Interviewer: The target is the BirA family biotin operon repressor / biotin-[acetyl-CoA-carboxylase] ligase from Reichenbachiella.

Target sequence: MHKFFAKTQFLGKKVLFLSHCHSTNDMAADLLKEKLQIEGTTIITQDQSNGRGQRGNSWESEPGKNATFSVILKPTAISAQNQFQLHLITTLAIHGALFPILGKELKIKWPNDIYYRNRKLGGILIENTLKGSRIENSIVGIGINLNQTHFSNLHATSMIDITGEELEINDIIEQILIQLEKKYLELKGGQLKTLKTQYLRRLYLFDQVGKYETGGRMFEGKIVGISPSGLLQIQENEMIHEFAFKEVAYK

Starting binder: MKNDIPINPKDYKLLSLEEEGKFLVMELKDKEGEEITVIALLSDFIVFINDEGEEVEVPKDKIREYFN

Predicted structure:
């Protein structure tokens, strides 16, 4: 007997299933407006016509091939300046769910991407609503390439490209929900230092010499950390530079 | 917009069924006593996907008859 989301306490216990929508994050916003949701409410689709990525980028996938879903969290203990903690636990959760299948070549690429070696396997889009200095609602959008084999982006990959095996989409979603719930409860329980250590150990090019570009200048450096606000810290010689998203490019 | 709900209704008790705005809200209990709430877009028909991967199209006014 197949059971949906039986191994979580609250994530995925209220679910909207859609064969098609324009965006699961937008549908999550609709549920918030209608007050038809609780913390952990999950929206799953087979097909998005207007999937969104970070900073106006688009997210497109073949219908029925990939994990495409959103989770509503209510992380009112997290201040607006600490919003990156949600990116940290979400990327960790995806990594934890997929690592038993993919192993050591699976990495988190700051700020929103999941990589296998040097190719994008998936990404996240987190959209927060603030009340004063606190986060009132968080819509955590997740897209993971599972059974898709054809990409317009030459740097994309999928789990079937890597493993040769087709996966059950909802089983992967459940494993991500289990890990996200675990990481979210750990964050609420004050385990940020441990979570940050876990994040850095899984971070693409952490403590390795890499090539980067900022403002037209190429340089070599090592990623040494993430600031509390989520800035990427790259050491060049004896100087540590901090970058917001799009202020630095991986080369 | 379709509702392809990947559950077999025969594996669940239907605890409640309510229309709320543009949504249909179903509270379900499985055989181990675990509860899940399924939200669907309100429609004349709701589509479930059984264990064999087959679509089972259910008229809205007959939904209760398809559950355990």
């Amino acid at each position: 007997m197949h059971k949906f989301f039986a191994k979580t306490q609250f994530l995925g216990k209220k679910v909207l299933f859609l064969s098609h929508c324009h965006s699961t994050n937008d549908m999550a916003a609709d549920l918030l407006k209608e007050k038809l949701q609780i913390e952990g409410t999950t929206i799953i689709t087979q097909d998005q016509s207007n999937g969104r990525g970070q900073r106006g980028n688009s997210w497109e996938s073949e219908p029925g091939k990939n994990a495409t879903f959103s989770v509503i969290l209510k992380p009112t203990a997290i201040s607006a300046q600490n919003q990156f903690q949600l990116h940290l636990i979400t990327t960790l959760a995806i990594h934890g769910a997929l690592f038993p299948i993919l192993g050591k070549e699976l990495k988190i690429k700051w700020p929103n991407d999941i990589y296998y070696r040097n190719r994008k396997l998936g990404g996240i889009l987190i959209e927060n609503t603030l009340k004063g200095s606190r986060i009132e609602n968080s819509i955590v959008g997740i897209g993971i390439n599972l059974n898709q084999t054809h990409f317009s982006n030459l740097h994309a990959t999928s789990m079937i490209d890597i493993t040769g095996e087709e996966l059950e989409i909802n089983d992967i979603i459940e494993q991500i929900l289990i890990q996200l719930e675990k990481k979210y409860l750990e964050l609420k329980g004050g385990q940020l230092k441990t979570l940050k250590t876990q994040y850095l150990r899984r971070l693409y090019l952490f403590d390795q010499v890499g090539k980067y570009e900022t403002g037209g200048r190429m340089f070599e450096g090592k990623i040494v950390g993430i600031s509390p606000s989520g800035l990427l810290q790259i050491q060049e010689n004896e100087m540590i530079h901090e970058f917001a998203f799009k202020e630095v490019a991986y080369k | 917009m379709k509702n392809d709900i990947p559950i077999n209704p025969k594996d669940y008790k239907l605890l409640s069924l309510e229309e709320e705005g543009k949504f249909l809200v179903m509270e379900l209990k499985d055989k181990e006593g675990e509860e899940i709430t399924v939200i669907a877009l309100l429609s004349d028909f709701i589509v479930f996907i059984n264990d064999e991967g087959e679509e089972v199209e259910v008229p809205k006014d007959k939904i209760r008859e398809y559950f355990n």

All structures and binding outcomes here are computed predictions, not measurements.

The first step is A40G, on the binder's third strand, where alanine only grazes target L16. What happens?

Designer: It ranks about the same, so the starting design remains the current lead. Glycine lies loosely against target L16 and F17, and the missing methyl group probably contributed little.

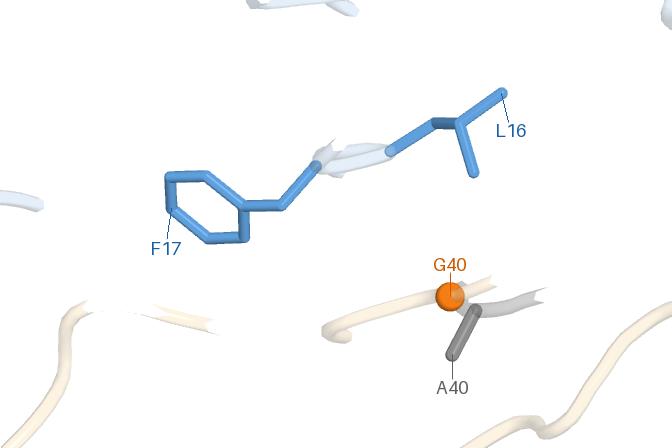
A40G beside target L16 and F17, with the old side chain gray, the new one orange and target residues blue. Dashes in these pictures mark polar contacts in a single prediction; some don't hold up in repeat predictions, and the text doesn't count them.

Interviewer: Next is K22R/V38P. Binder K22, in a loop, forms a salt bridge with target D30, and V38, on the third strand, rests against target F17.

Designer: Predicted affinity is far lower, and no reliable bound arrangement emerges. Arginine keeps the charge, whereas proline lacks a backbone NH and tends to distort strands. I suspect the proline, though the changes aren't separated.

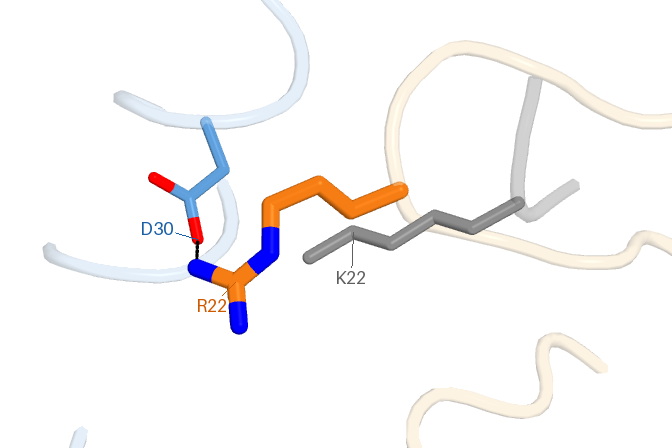
K22R shown with target D30.

Interviewer: What about K2D? That binder loop residue hydrogen-bonds to target S19 through its backbone.

Designer: It scores level with the current lead and isn't kept. The bond between the backbones survives, which may explain why reversing the charge matters so little.

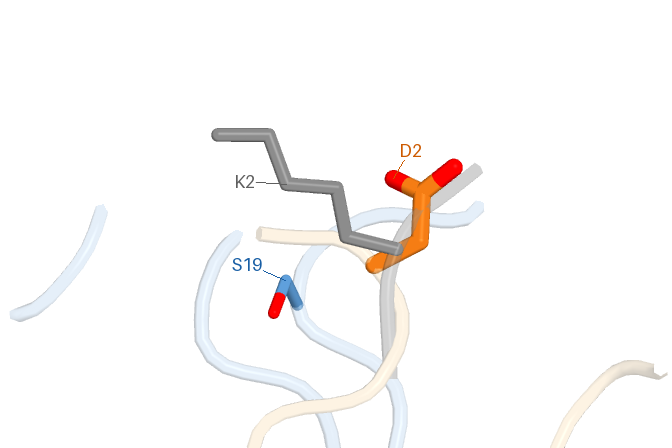
K2D shown with target S19.

Interviewer: And E20W/A40W? Binder E20, on the first strand, lies against target L36, while A40 brushes target L16.

Designer: That ranks lower. The tryptophans reach only the same partners, while binder P6 and V38 lose target F17 and binder F23 loses target L36. The added bulk seems to disturb existing packing.

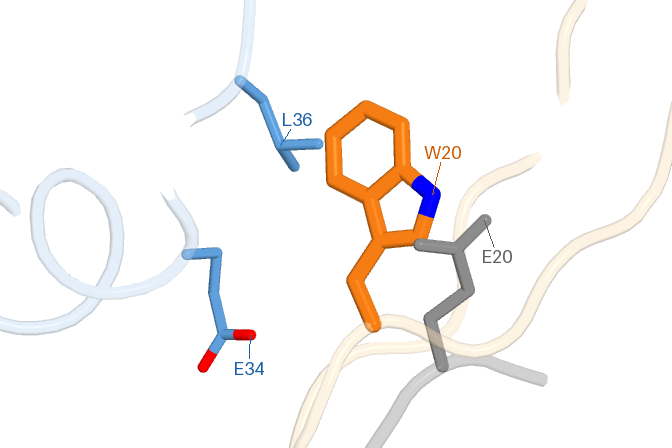
E20W shown with target E34 and L36.

Interviewer: Now D4Y/F23D. Binder D4, in the opening loop, touches target S19. F23, on the second strand, covers target M27, L31, E34 and L36.

Designer: The pair is predicted to impair binding. Y4 reaches target Q46, but D23 finds no lasting partner, and binder K22 loses its salt bridge. A small acid probably suits this greasy patch poorly, especially near acidic target D30 and E34, although Y4 may share the blame.

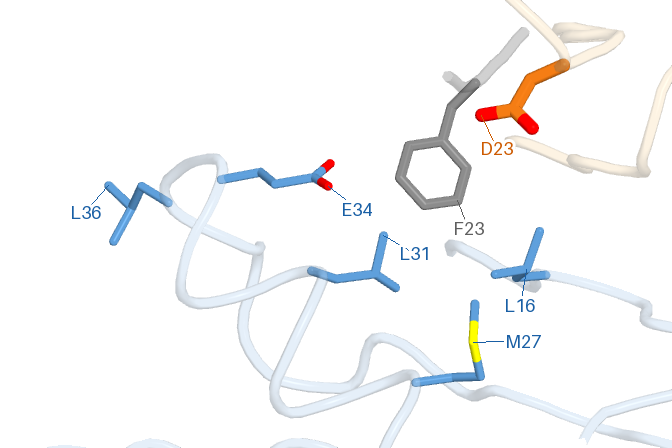
F23D shown with target L16, M27, L31, E34 and L36.

Interviewer: How does I5V fare, where the binder's loop meets target F17?

Designer: Predicted affinity is essentially unchanged, so the current lead stays. Valine still touches target F17, suggesting that the smaller hydrophobic side chain is enough.

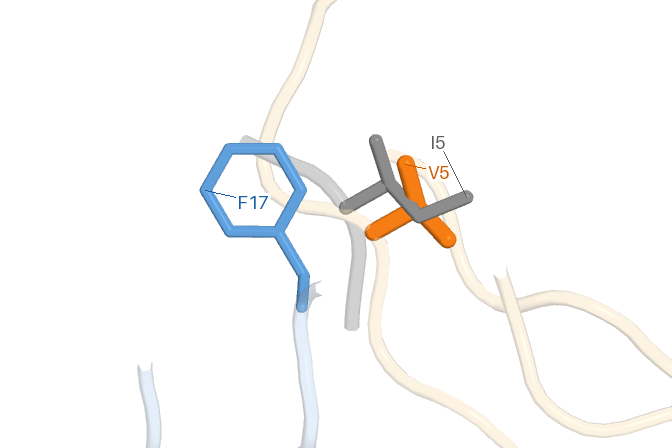
I5V shown with target F17.

Interviewer: Then P6K/A40E. The binder's loop proline sits against target F4 and F17, and A40 is at the edge of target L16.

Designer: It scores below the current lead, and the binder shifts position. K6 only skims target F4 and S19, and E40 gains little. Proline's compact ring plausibly fits those aromatics better than a flexible, charged chain, but either change could cause the shift.

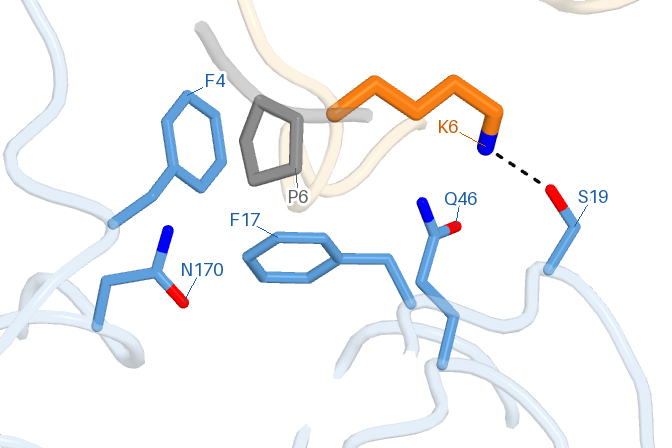
P6K shown with target F4, F17, S19, Q46 and N170.

Interviewer: What does E34Y do? This glutamate on the binder's third strand hardly reaches target K13.

Designer: It ranks higher and becomes the current lead. Tyrosine lies against target K3 and A6 and hydrogen-bonds to the backbone of target F4 and F5. Its ring and hydroxyl apparently let a nearly idle position engage the target's N-terminal segment.

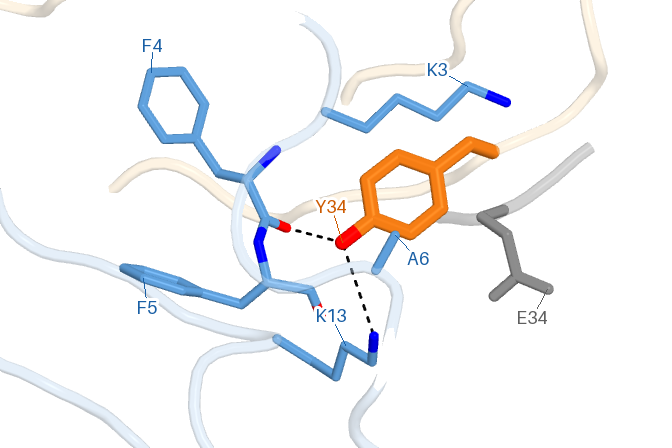
E34Y shown with target K3, F4, F5, A6 and K13.

Interviewer: On that background comes N3L/I39L. Binder loop residue N3 skims target L16, F17 and L18. I39, on the third strand, contacts target K14, V15, L16 and L31, with a backbone bond to V15.

Designer: Predicted affinity is lower. L39 adds a backbone bond to target F17 but loses target L31, and L3 only brushes target S19 and Q46. Binder K2, D4 and P6 also lose contacts, so a loosened opening loop may be the cost.

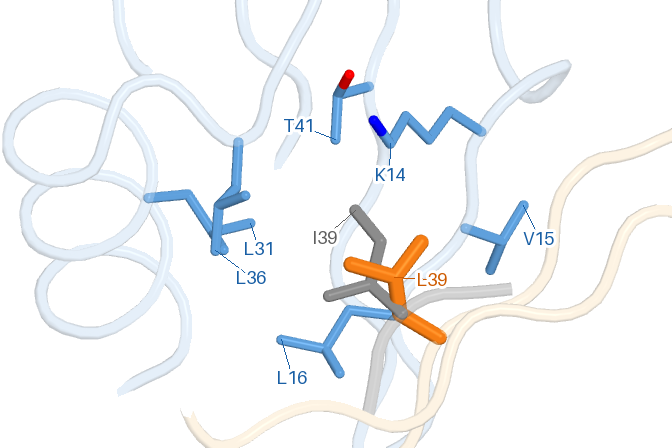
I39L shown with target K14, V15, L16, L31, L36 and T41.

Interviewer: Next, I5V/I36D. Binder I5 now barely reaches target F17, and I36, on the third strand, leans on target V15.

Designer: This scores far below the current lead. V5 has no stable contact, while D36 meets target F5 and forms a salt bridge with target K13. Binder K2, E32 and Y34 lose contacts. Since I5V alone was neutral earlier, I suspect the aspartate: holding a charge beside an aromatic ring may cost more than the bridge repays.

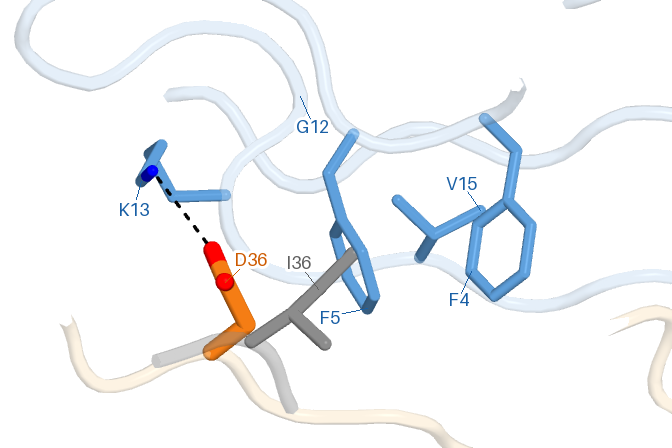
I36D shown with target F4, F5, G12, K13 and V15.

Interviewer: What of N3L/I36N? Again, binder N3 lightly touches target L16 through L18, and I36 contacts target V15.

Designer: It is predicted to improve binding, and both changes enter the current lead. L3 settles on target F17. N36 touches target F5 and hydrogen-bonds to the backbone of target K13, while binder Y12 and L28 also gather around that phenylalanine. A neutral amide can donate a bond that neither isoleucine nor charged aspartate can, which may help, but neither change is isolated.

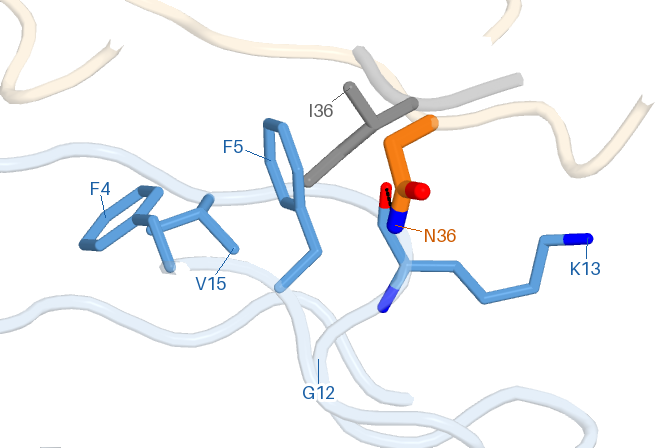
I36N shown with target F4, F5, G12, K13 and V15.

Interviewer: And I39L alone? Binder I39 now contacts target K14, L16 and L31 and bonds to the backbone of target V15.

Designer: It ranks alongside the current lead and isn't adopted. Leucine keeps the backbone bond and target L16 but gives up the other contacts. A similarly sized aliphatic residue seems adequate here.

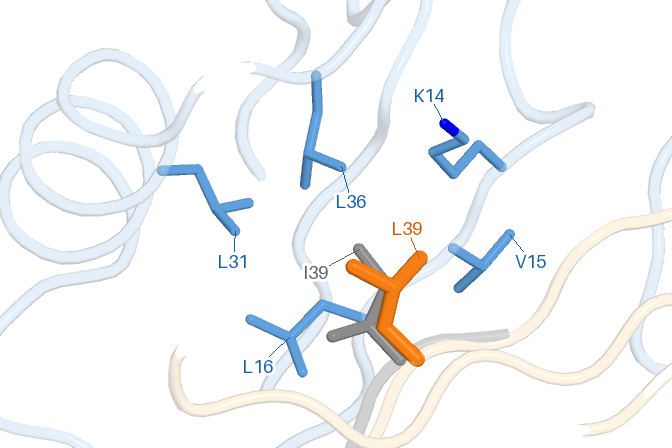
I39L shown with target K14, V15, L16, L31 and L36.

Interviewer: Now E20D/T37I. Binder E20 touches target L36. T37, on the third strand, pairs its backbone with target K13 and V15 and lies against target K14.

Designer: It ranks far lower, with no dependable placement on the target. The shorter acid might lose its reach, or isoleucine might crowd the strand pairing, but there are no trustworthy contacts to settle it.

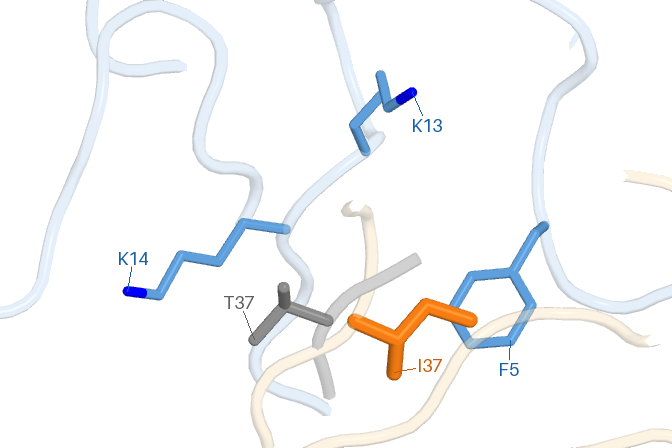
T37I, overlaid on the earlier design's pose, with target F5, K13 and K14.

Interviewer: How about N8D/N36I? Binder loop residue N8 has no regular partner, while N36 engages target F5 and the backbone of target K13.

Designer: Predicted affinity is much lower. D8 stays unengaged. I36 touches target K13 and V15 without the hydrogen bond, and binder Y12 and L28 leave target F5. That supports a role for asparagine in organizing this corner, though the new charge at binder position 8 could also matter.

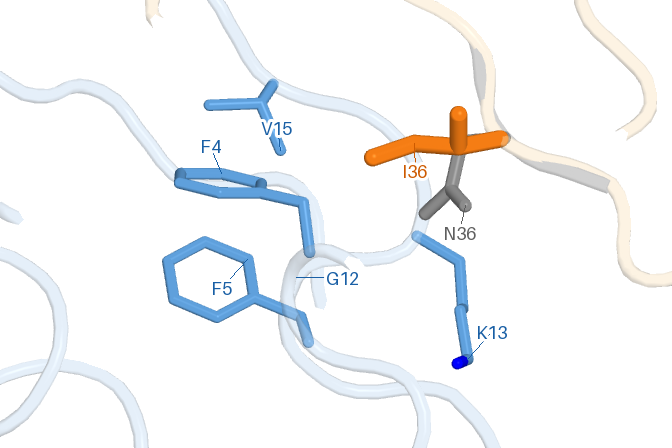
N36I shown with target F4, F5, G12, K13 and V15.

Interviewer: Then D4K/L28I. Binder D4 now grazes target F17, and L28, on the second strand, rests on target F5.

Designer: The result scores well below the current lead. I28 still meets target F5, and K4 only brushes target F17 and Q46. Binder I7 loses target F4 and I39 loses target L31, but other contacts appear, so the contacts don't explain a drop this large.

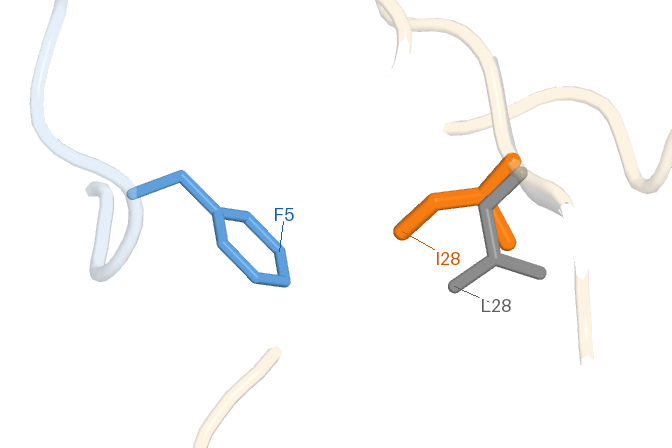
L28I shown with target F5.

Interviewer: What happens with I5L/F23Y? Binder I5 has no persistent contact now, and F23 covers target M27, L31, E34 and L36.

Designer: It scores above the current lead and replaces it, carrying both changes forward. L5 remains unengaged. Y23 lies against target L16, M27, L31 and L36 and hydrogen-bonds to target D30, while binder I39 gains a backbone bond to target F17. Tyrosine plausibly suits a greasy patch with an acidic rim, although its effect isn't separated from the leucine's.

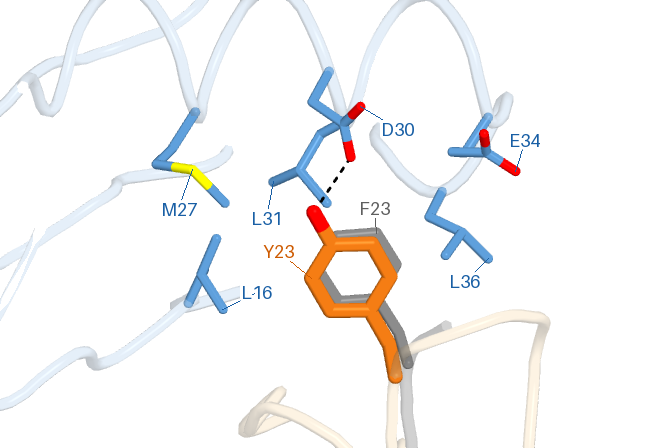
F23Y shown with target L16, M27, D30, L31, E34 and L36.

Interviewer: And I39Y? Binder I39 contacts target K14, V15 and L16, with backbone bonds to target V15 and F17.

Designer: It is predicted to impair binding severely and isn't kept. Tyrosine reaches target L31 and L36 and bonds to the latter's backbone, but the bond to target F17 disappears. Binder Y23 loses target M27 and D30, and binder L3 loses target F17. The larger ring probably competes with Y23 for room.

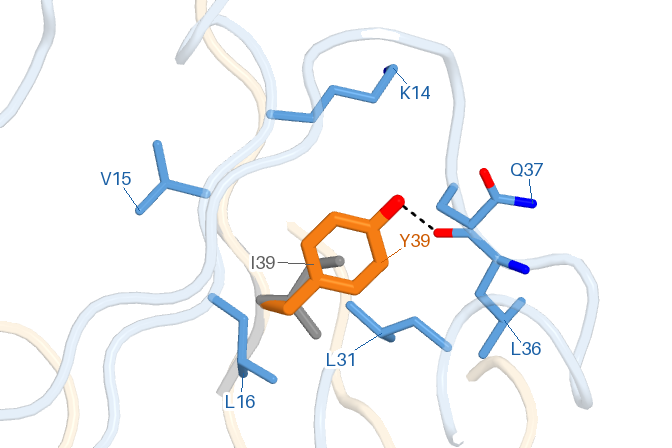
I39Y shown with target K14, V15, L16, L31, L36 and Q37.

Interviewer: Which design comes out best overall?

Designer: The one carrying N3L/I5L/F23Y/E34Y/I36N. It ranks far higher than the start, and its predicted interface is confident.

Final binder: MKLDLPINPKDYKLLSLEEEGKYLVMELKDKEGYENTVIALLSDFIVFINDEGEEVEVPKDKIREYFN

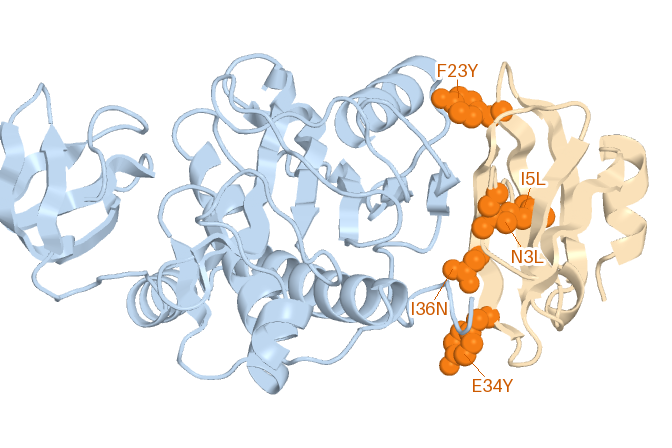
The final complex, with the target pale blue, the binder pale orange and side chains that differ from the start as orange spheres.

Interviewer: So what does this target want from a binder?

Designer: The predictions favor a strand paired with target K13 through F17, held by the backbones of binder T37 and I39. Binder position 39 suits a medium aliphatic side chain, and L41 extends the packing to target L18.

On the target's helix, they favor an aromatic at binder position 23, covering target M27 and L31. Tyrosine there also bonds to target D30, which binder K22 meets with a salt bridge.

The target's exposed phenylalanines appear to want hydrophobic cover: binder L3 and P6 on F17, P6 and I7 on F4, and Y12 and L28 on F5. Beside them, a neutral amide at binder position 36 is favored for reaching the backbone of target K13. Tyrosine at binder position 34 gives the only isolated gain, though its contacts don't persist in the final model.

The predictions argue against a large ring at binder position 39. More tentatively, because those changes came in pairs, they disfavor proline in the pairing strand, acids at binder positions 23 and 36, and replacing binder P6 or T37. Above all, they favor new contacts that leave the strand pairing and neighboring packing intact.